User: What is the target, and where does the binder sit? The target's sequence is: MVEPRRPEYVLIGPVCAGKTTLGARLAERLGVEHVQLDSIANDYYRIAPGWDADTYNALMADSFVAAYRHFEPALAFAVESVVRDHHDCIFDLGAGHTSFLDRRLHERVVSALSPFSNVVLLLPSADTMTSVRTLWERCRQRGHTWIHDGVDFIEHWVTDDQNRRLADRVLFTEDRDPDALVEEILLGESTS

The starting design, a 63-residue minibinder, is: MSEQEEFRRLYEEQVREYGLPEEPVEFMLVISEILKRGFDPKRMAPVVEELYDEWQRELRRRQ

Predicted structure:
């Protein structure tokens, strides 16, 4: 059965890729709502199957990766919910909403985003190692390192094929003005 | 200063120095790092919930 196509733009990519800035500019240009899932998703997480706040808090005190894995089903549920509940908007999804340590959960997001024809992956550069280094530096400027319990999350988000599998196109953002990026998206060009 | 007030102070210091977390996984990382300083996660759960709600409201305000 062919599902109805969705024309809305969906912005995806690693932390610090610039999704929120670009999403706000694109929404302003198109005159639509900017649905930043990160700012509204708590209501979805609280009702997600398998979510247990006490377990999550205990894991956060012990192992960030274990807490992250506990959170991932709620992250997938939030994607499924937000695209069901919102229309005529720009969707802005967080890094954990589209790239999973548990790849089975990624299949849920593949299904949820499959009707969309404008899923745009933001990365700094077409060169993978440049993107990893750029995002590492941006995150360090925010006071974070992203290697925990043997998992390099920046490398995972950039080099794992999950975001590429979801994306209809890739937008490379390094040294580019957000308004120029909006023009590129609206003209339909891709610099993948 | 109560244990909960100290937890909040550490979170607020992090935000003052480095800015508001931009995604849930970043918020989660900040909270995890504070908890690992020896706070009891069960006792801090109400403060973590308050901070999460405040964080989400601030994200909406910045739009």
């Amino acid at each position: 059965m062919v599902e109805p196509r969705r024309p809305e733009y969906v912005l995806i990519g690693p932390v610090c890729a610039g999704k929120t800035t670009l999403g706000a500019r694109l929404a302003e240009r198109l005159g639509v709502e900017h649905v930043q899932l990160d700012s509204i998703a708590n209501d979805y997480y609280r009702i997600a199957p398998g979510w247990d706040a006490d377990t999550y808090n205990a894991l956060m005190a012990d192992s960030f990766v274990a807490a992250y894995r506990h959170f991932e089903p709620a992250l997938a549920f939030a994607v499924e919910s937000v695209v069901r509940d919102h229309h005529d908007c720009i969707f802005d999804l967080g890094a954990g909403h589209t790239s999973f340590l548990d790849r089975r959960l990624h299949e849920r997001v593949v299904s949820a985003l499959s009707p969309f024809s404008n899923v745009v992956l933001l990365l700094p550069s077409a060169d993978t190692m440049t993107s990893v280094r750029t995002l590492w530096e941006r995150c360090r400027q925010r006071g974070h390192t992203w290697i925990h319990d043997g998992v390099d999350f920046i490398e995972h988000w950039v080099t794992d094929d999950q975001n590429r599998r979801l994306a209809d196109r890739v937008l490379f953002t390094e040294d580019r003005d957000p308004d120029a990026l909006v023009e590129e998206i609206l003209l339909g060009e891709s610099t993948s | 200063m109560s244990e909960q007030e100290e937890f909040r102070r550490l979170y607020e210091e992090q935000v003052r120095e480095y800015g508001l977390p931009e995604e849930p996984v970043e918020f989660m990382l900040v909270i995890s790092e504070i908890l690992k300083r020896g706070f009891d996660p069960k006792r801090m759960a109400p403060v973590v919930e308050e901070l999460y709600d405040e964080w989400q409201r601030e994200l909406r305000r910045r739009q």

Advisor: The target is shikimate kinase from Actinopolymorpha. The site is mostly helical, with hydrophobic target residues such as Met60, Phe64 and Tyr68, a polar stretch from Asp38 to Asn42, and charges at Lys19 and Arg142. The binder meets it mainly through its second and third helices and the loop before the second. All structures and outcomes here are computed, and none is measured.

User: Categorise the first step, Q63Y: affinity-enhancing, affinity-reducing or affinity-neutral.

Advisor: Affinity-neutral, as predicted. The binder's last residue trades a hydrogen bond to the backbone of target His34 for contact with target Thr20. Chain ends are often mobile, which may be why neither matters much. The starting sequence remains the working design.

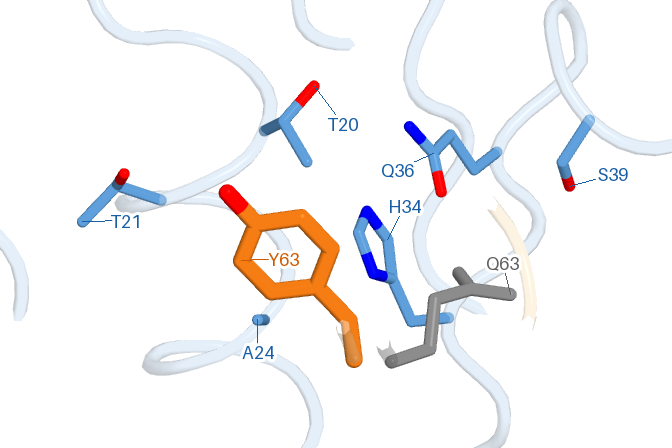
Q63Y near target Thr20 and His34, with the old side chain gray, the new one orange and target residues blue. Here and below, any dashes link polar atoms that lie close in one sampled model; the text goes by what most predictions agree on, which may be fewer bonds.

User: How would you describe the impact of A45V on binding?

Advisor: Positive, the predictions suggest. In the third helix, alanine only grazes target Asn57, whereas valine rests against both Asn57 and Ala53, plausibly filling a small gap. Binder Pro41 also gains a backbone hydrogen bond to Asn57, although binder Glu49 loses its salt bridge to target Arg46. A45V joins the working design.

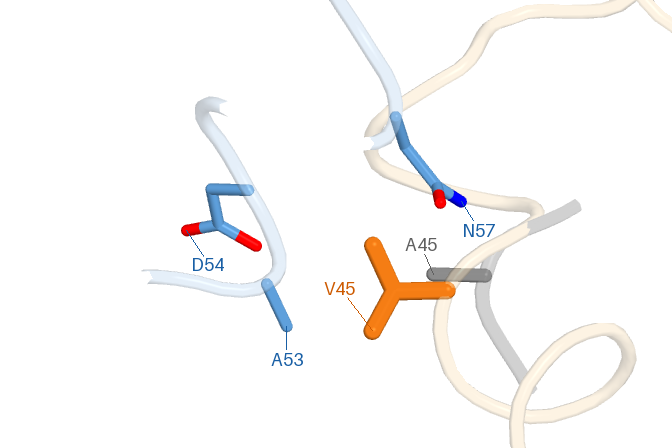
A45V beside target Ala53, Asp54 and Asn57.

User: What does I31V+E49D do to binding?

Advisor: It strengthens predicted binding, so both changes carry forward. Both side chains get shorter, yet position 31 in the second helix still touches target Met60, and position 49 in the third still skims target Arg46. These contacts offer no clear explanation, and this step cannot separate the two changes.

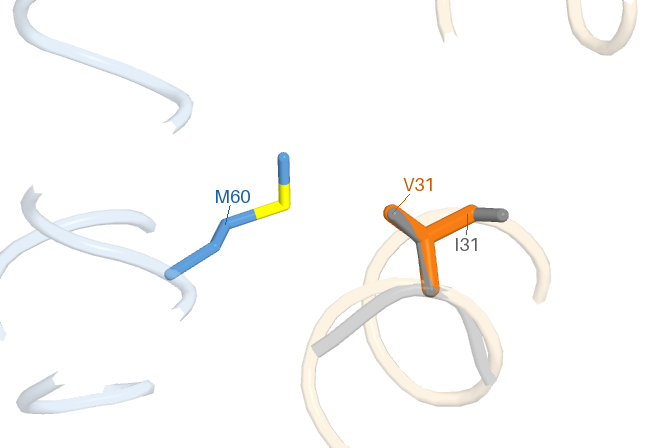
I31V beside target Met60.

User: Would you keep the Y52A variant or drop it?

Advisor: Keep it; modelled binding improves. The tyrosine, in the third helix, lies against target Asn42 and Tyr45. With alanine there, the binder's backbone hydrogen-bonds to Asn42, and binder Gln56 gains a bond to that residue as binder Asp53 loses one. Removing the ring may let the helix settle better. Y52A enters the working design.

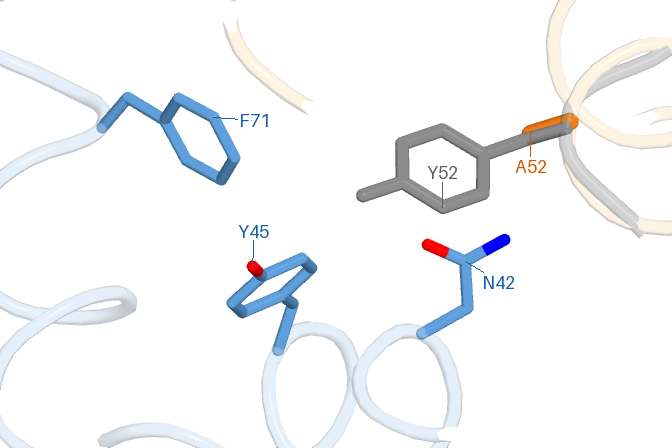
Y52A with target Asn42, Tyr45 and Phe71.

User: Categorise D49E in terms of affinity.

Advisor: Affinity-neutral in the prediction. Either acid only brushes target Arg46, with glutamate also just reaching target Ala53. Since undoing E49D makes little difference, I31V may account for the earlier gain, though it is never tested alone. The working design keeps Asp49.

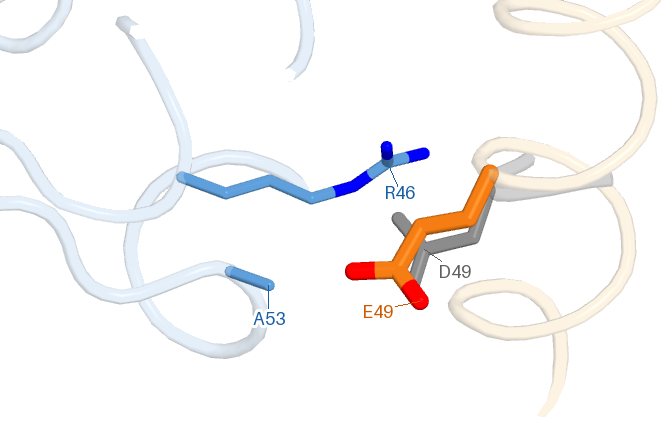
D49E near target Arg46 and Ala53.

User: How would you describe the impact of P41D+D53G?

Advisor: Negative for predicted binding, so neither is adopted. In the third helix, Asp41 preserves proline's contacts with target Asn57, Ala58 and Ala61, but Gly53 gives up the salt bridge to target Arg46. Glycine also tends to destabilise helices, and binder Val45 loses touch with target Ala53. Either change could be responsible.

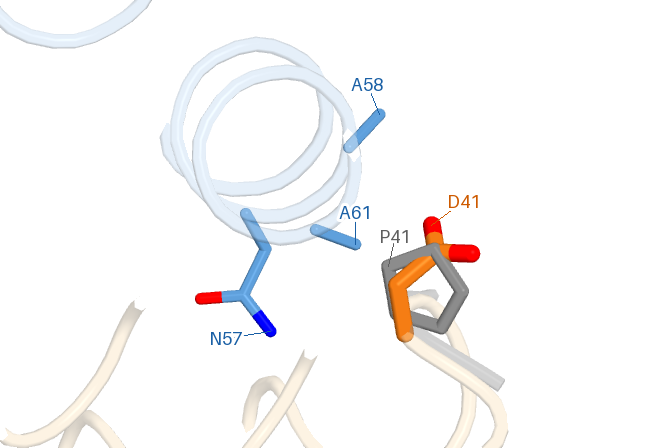
P41D against target Asn57, Ala58 and Ala61.

User: What does E26T+V48N do to binding?

Advisor: It weakens predicted binding severely, and the pair is discarded. Binder Glu26, in the second helix, forms a salt bridge with target Arg142, hydrogen-bonds to His144 and leans on Trp146. Binder Val48, in the third, hardly reaches target Asn57. The variant cannot be placed reliably, so its new contacts are unknown. Losing the glutamate is the likelier cause, but that is an inference.

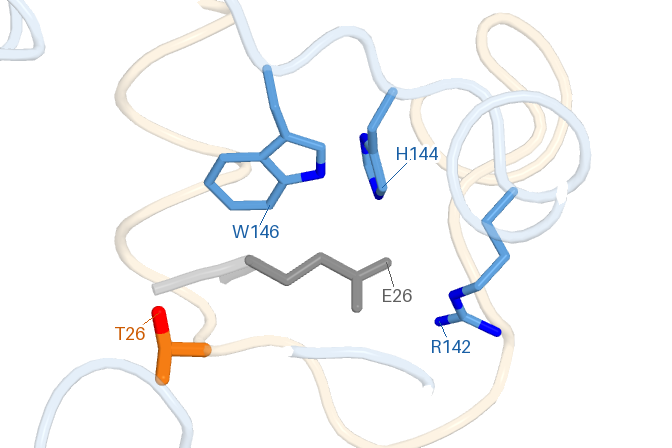
E26T laid onto the earlier design's pose, with target Arg142, His144 and Trp146.

User: Would you keep L35W or drop it?

Advisor: Drop it; computed binding suffers badly. Leucine in the second helix nestles among target Asn57, Met60 and Ala61, while tryptophan touches only Met60. Binder Ser32 and Pro41 lose hydrogen bonds to the target, and binder Lys36 loses contact with Ala61. The large ring probably does not fit and displaces its neighbours.

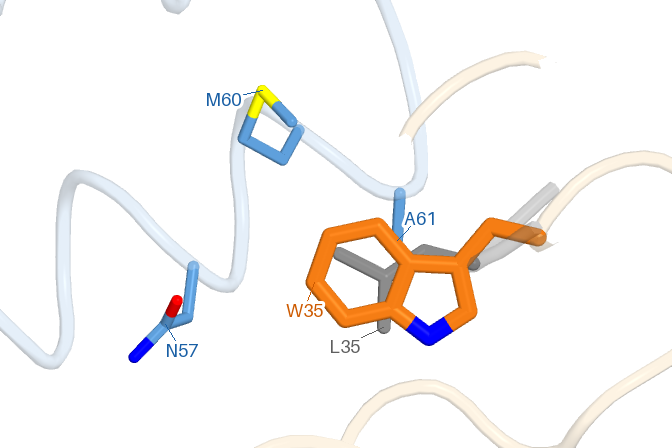
L35W with target Asn57, Met60 and Ala61.

User: Which affinity category fits M44T?

Advisor: Affinity-neutral, by prediction. Methionine in the third helix makes only glancing contact with target Asn57, and threonine hydrogen-bonds to it. However, binder Lys42 and Val45 lose contact with target Asp54 and Ala53 respectively, which may offset the bond. Met44 stays.

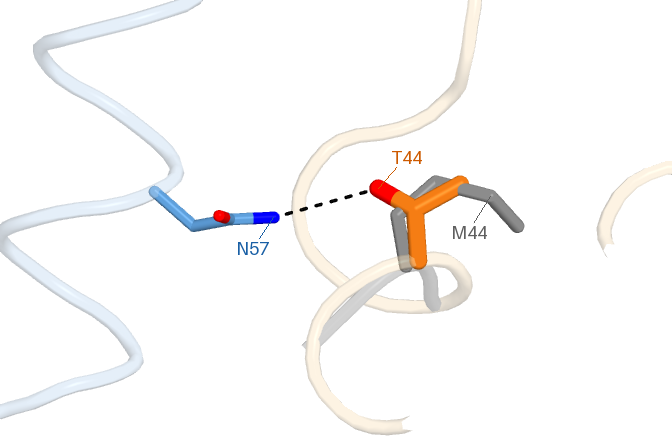
M44T beside target Asn57.

User: How would you describe the impact of L20V?

Advisor: Negligible, most likely, for modelled binding. This loop residue hydrogen-bonds to target Arg142 through its own backbone, which valine does just as leucine does. The working design retains Leu20.

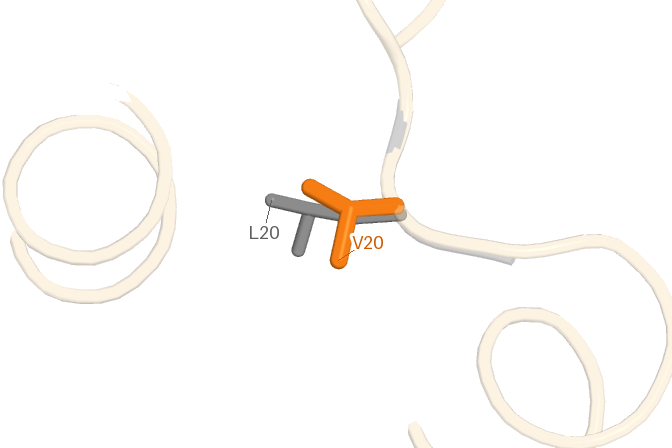
L20V, with no target residue close enough to be drawn.

User: What does E23L do to binding?

Advisor: It weakens binding greatly in the prediction, so Glu23 stays. This loop glutamate sits among target Val15, Asp38 and Gly94, forms a salt bridge with Lys19 and hydrogen-bonds to the backbone of Ala95. Leucine offers only nonpolar contact with target Val15 and Trp146, and binder Tyr18 and Leu20 let go of target Arg142. The glutamate's polar bonds apparently outweigh any repulsion from Asp38.

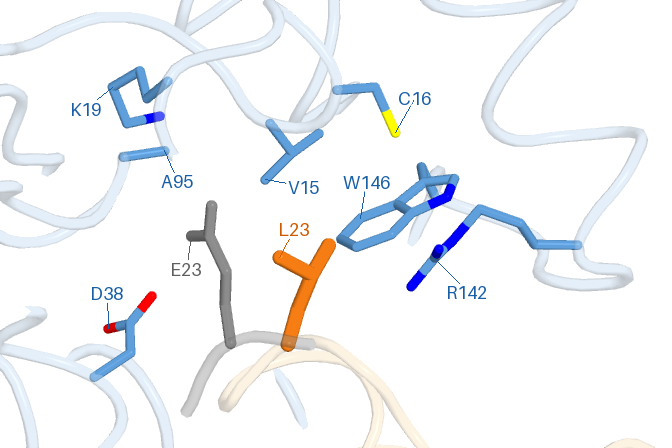
E23L among target Val15, Lys19, Asp38, Ala95 and Trp146.

User: Would you keep or drop E26M?

Advisor: Drop it; predicted binding suffers. Methionine still lies against target His144 and Trp146 and adds Val15, but it forms neither the salt bridge to Arg142 nor the hydrogen bond to His144. Binder Leu20 also loses its bond to Arg142. Hydrophobic contact seems an inadequate substitute for the acid here.

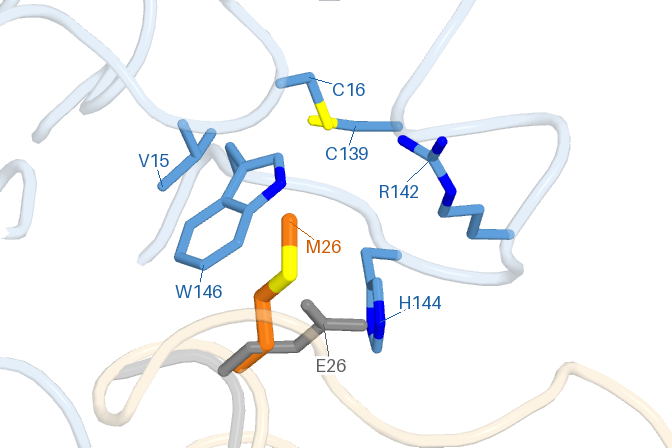
E26M with target Val15, Arg142, His144 and Trp146.

User: Categorise the effect of Q56Y on affinity.

Advisor: Strongly affinity-reducing, as modelled, and it is set aside. Binder Gln56, in the third helix, hydrogen-bonds to the backbone of target Asp38 and Asn42 and to the Asn42 side chain. Tyrosine rests on the same stretch without those bonds, and binder Ala52 loses its bond to Asn42. A slender amide, able to donate and accept hydrogen bonds, probably suits this polar surface better than a rigid ring.

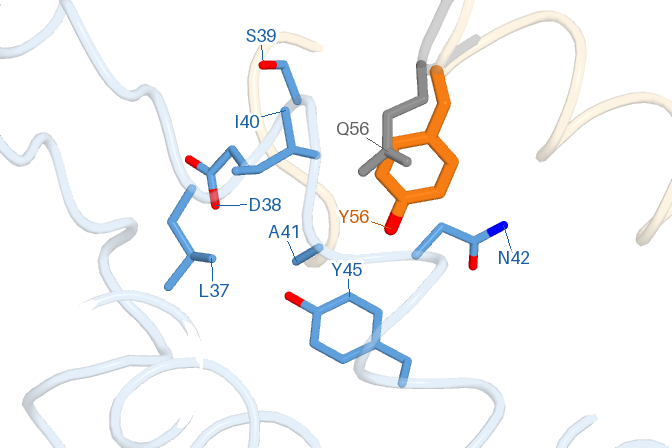
Q56Y along target Asp38, Ser39, Ile40 and Asn42.

User: How would you describe the impact of V48Q?

Advisor: Negligible, the predictions suggest, so Val48 stays. Glutamine turns a faint contact with target Asn57 into a hydrogen bond, while binder Glu26 loses its bond to target His144. As with M44T, a new bond to Asn57 brings no net benefit. Tolerance of an amide here also points toward E26T as the trouble in E26T+V48N.

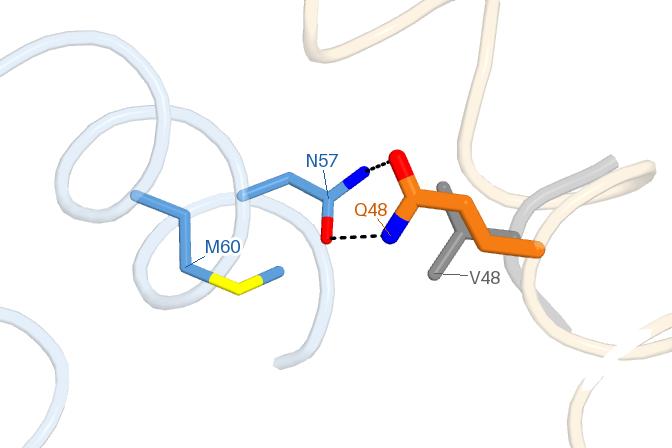
V48Q near target Asn57 and Met60.

User: What does D49Y+Q56V do to binding?

Advisor: It weakens computed binding, and neither change is kept. Binder Tyr49 engages more than aspartate does, touching target Arg46 and Ala53 and hydrogen-bonding to Arg46 and Trp51. Binder Val56, however, touches only target Ser39 and has none of glutamine's hydrogen bonds. Given Q56Y, that loss is the likelier cause, though the two effects are not separated.

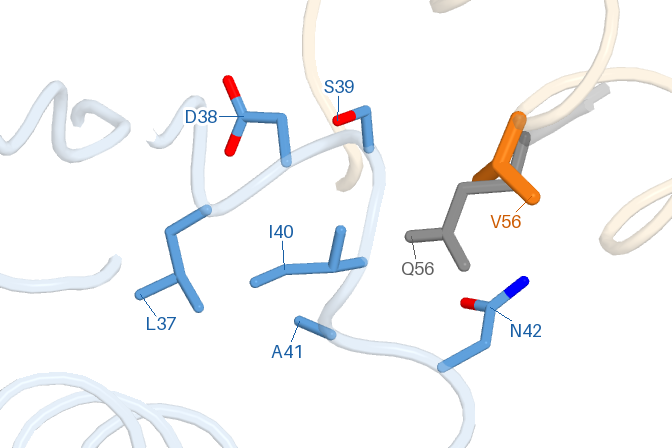
Q56V beside target Asp38, Ser39 and Asn42.

User: Would you keep E23V or drop it?

Advisor: Drop it; binding is expected to suffer. Valine reaches only target Val15, giving up the bonds to Lys19 and Ala95. Binder Pro24 also loses target Tyr45 and Phe71, and binder Val25 loses Tyr68. The setback is smaller than with leucine, but both results suggest this spot favors a charged, hydrogen-bonding side chain.

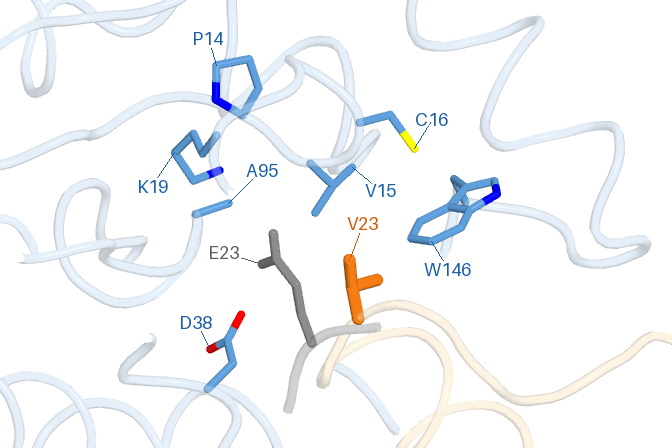
E23V among target Val15, Lys19, Asp38 and Ala95.

User: Categorise V25W+V45H in terms of affinity.

Advisor: Strongly affinity-reducing, by prediction, so both valines stay. In the second helix, Trp25 keeps valine's contacts with target Tyr68, Trp146 and Trp157 and adds Phe71, Leu75 and Gly96, but binder Glu23 slips away from target Asp38 and Gly94. Binder His45 touches target Ala53 but loses Asn57. Crowding is plausible at either position, and neither can be blamed alone.

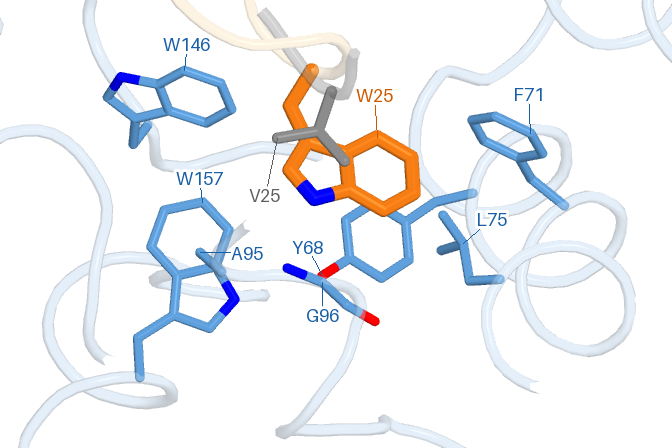
V25W among target Tyr68, Phe71, Leu75, Trp146 and Trp157.

User: Which design comes out best?

Advisor: The working design with I31V+A45V+E49D+Y52A. It is predicted to bind far better than the start, with a confidently modelled interface. Its sequence is: MSEQEEFRRLYEEQVREYGLPEEPVEFMLVVSEILKRGFDPKRMVPVVDELADEWQRELRRRQ

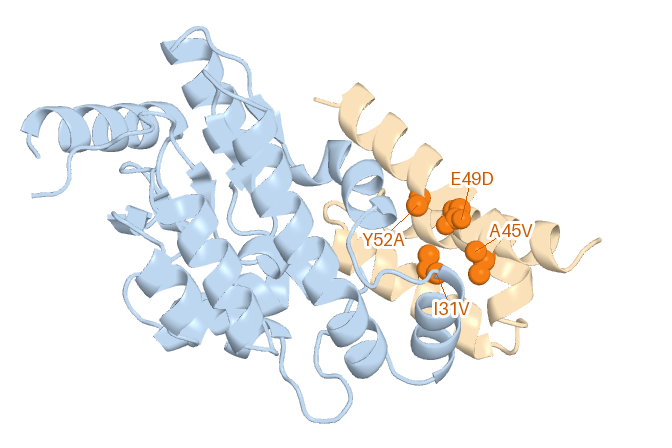
The final complex, with the target pale blue, the binder pale orange and side chains that differ from the start as orange spheres.

User: What does this target want from a binder?

Advisor: The predictions favor polar anchors around a closely fitted hydrophobic centre. The anchors are binder Glu23 against target Lys19 and Ala95, binder Glu26 against target Arg142 and His144, and binder Gln56 along target Asp38 to Asn42. Every nonpolar or aromatic replacement tried for them comes with weaker predicted binding.

In the centre, binder Val25, Met28 and Leu29 meet the target's aromatic residues, although the last two are never varied, and binder Val31 and Leu35 cover target Met60. Along the binder's third helix, the predictions favor valine at 45 and alanine at 52, while positions 20, 44, 48 and 63 tolerate the substitutions tried.

They argue against tryptophan at binder position 35 and, less certainly, against bulky rings at 25 or 45 and the P41D+D53G pair. Extra contacts are not expected to help when they displace the anchors.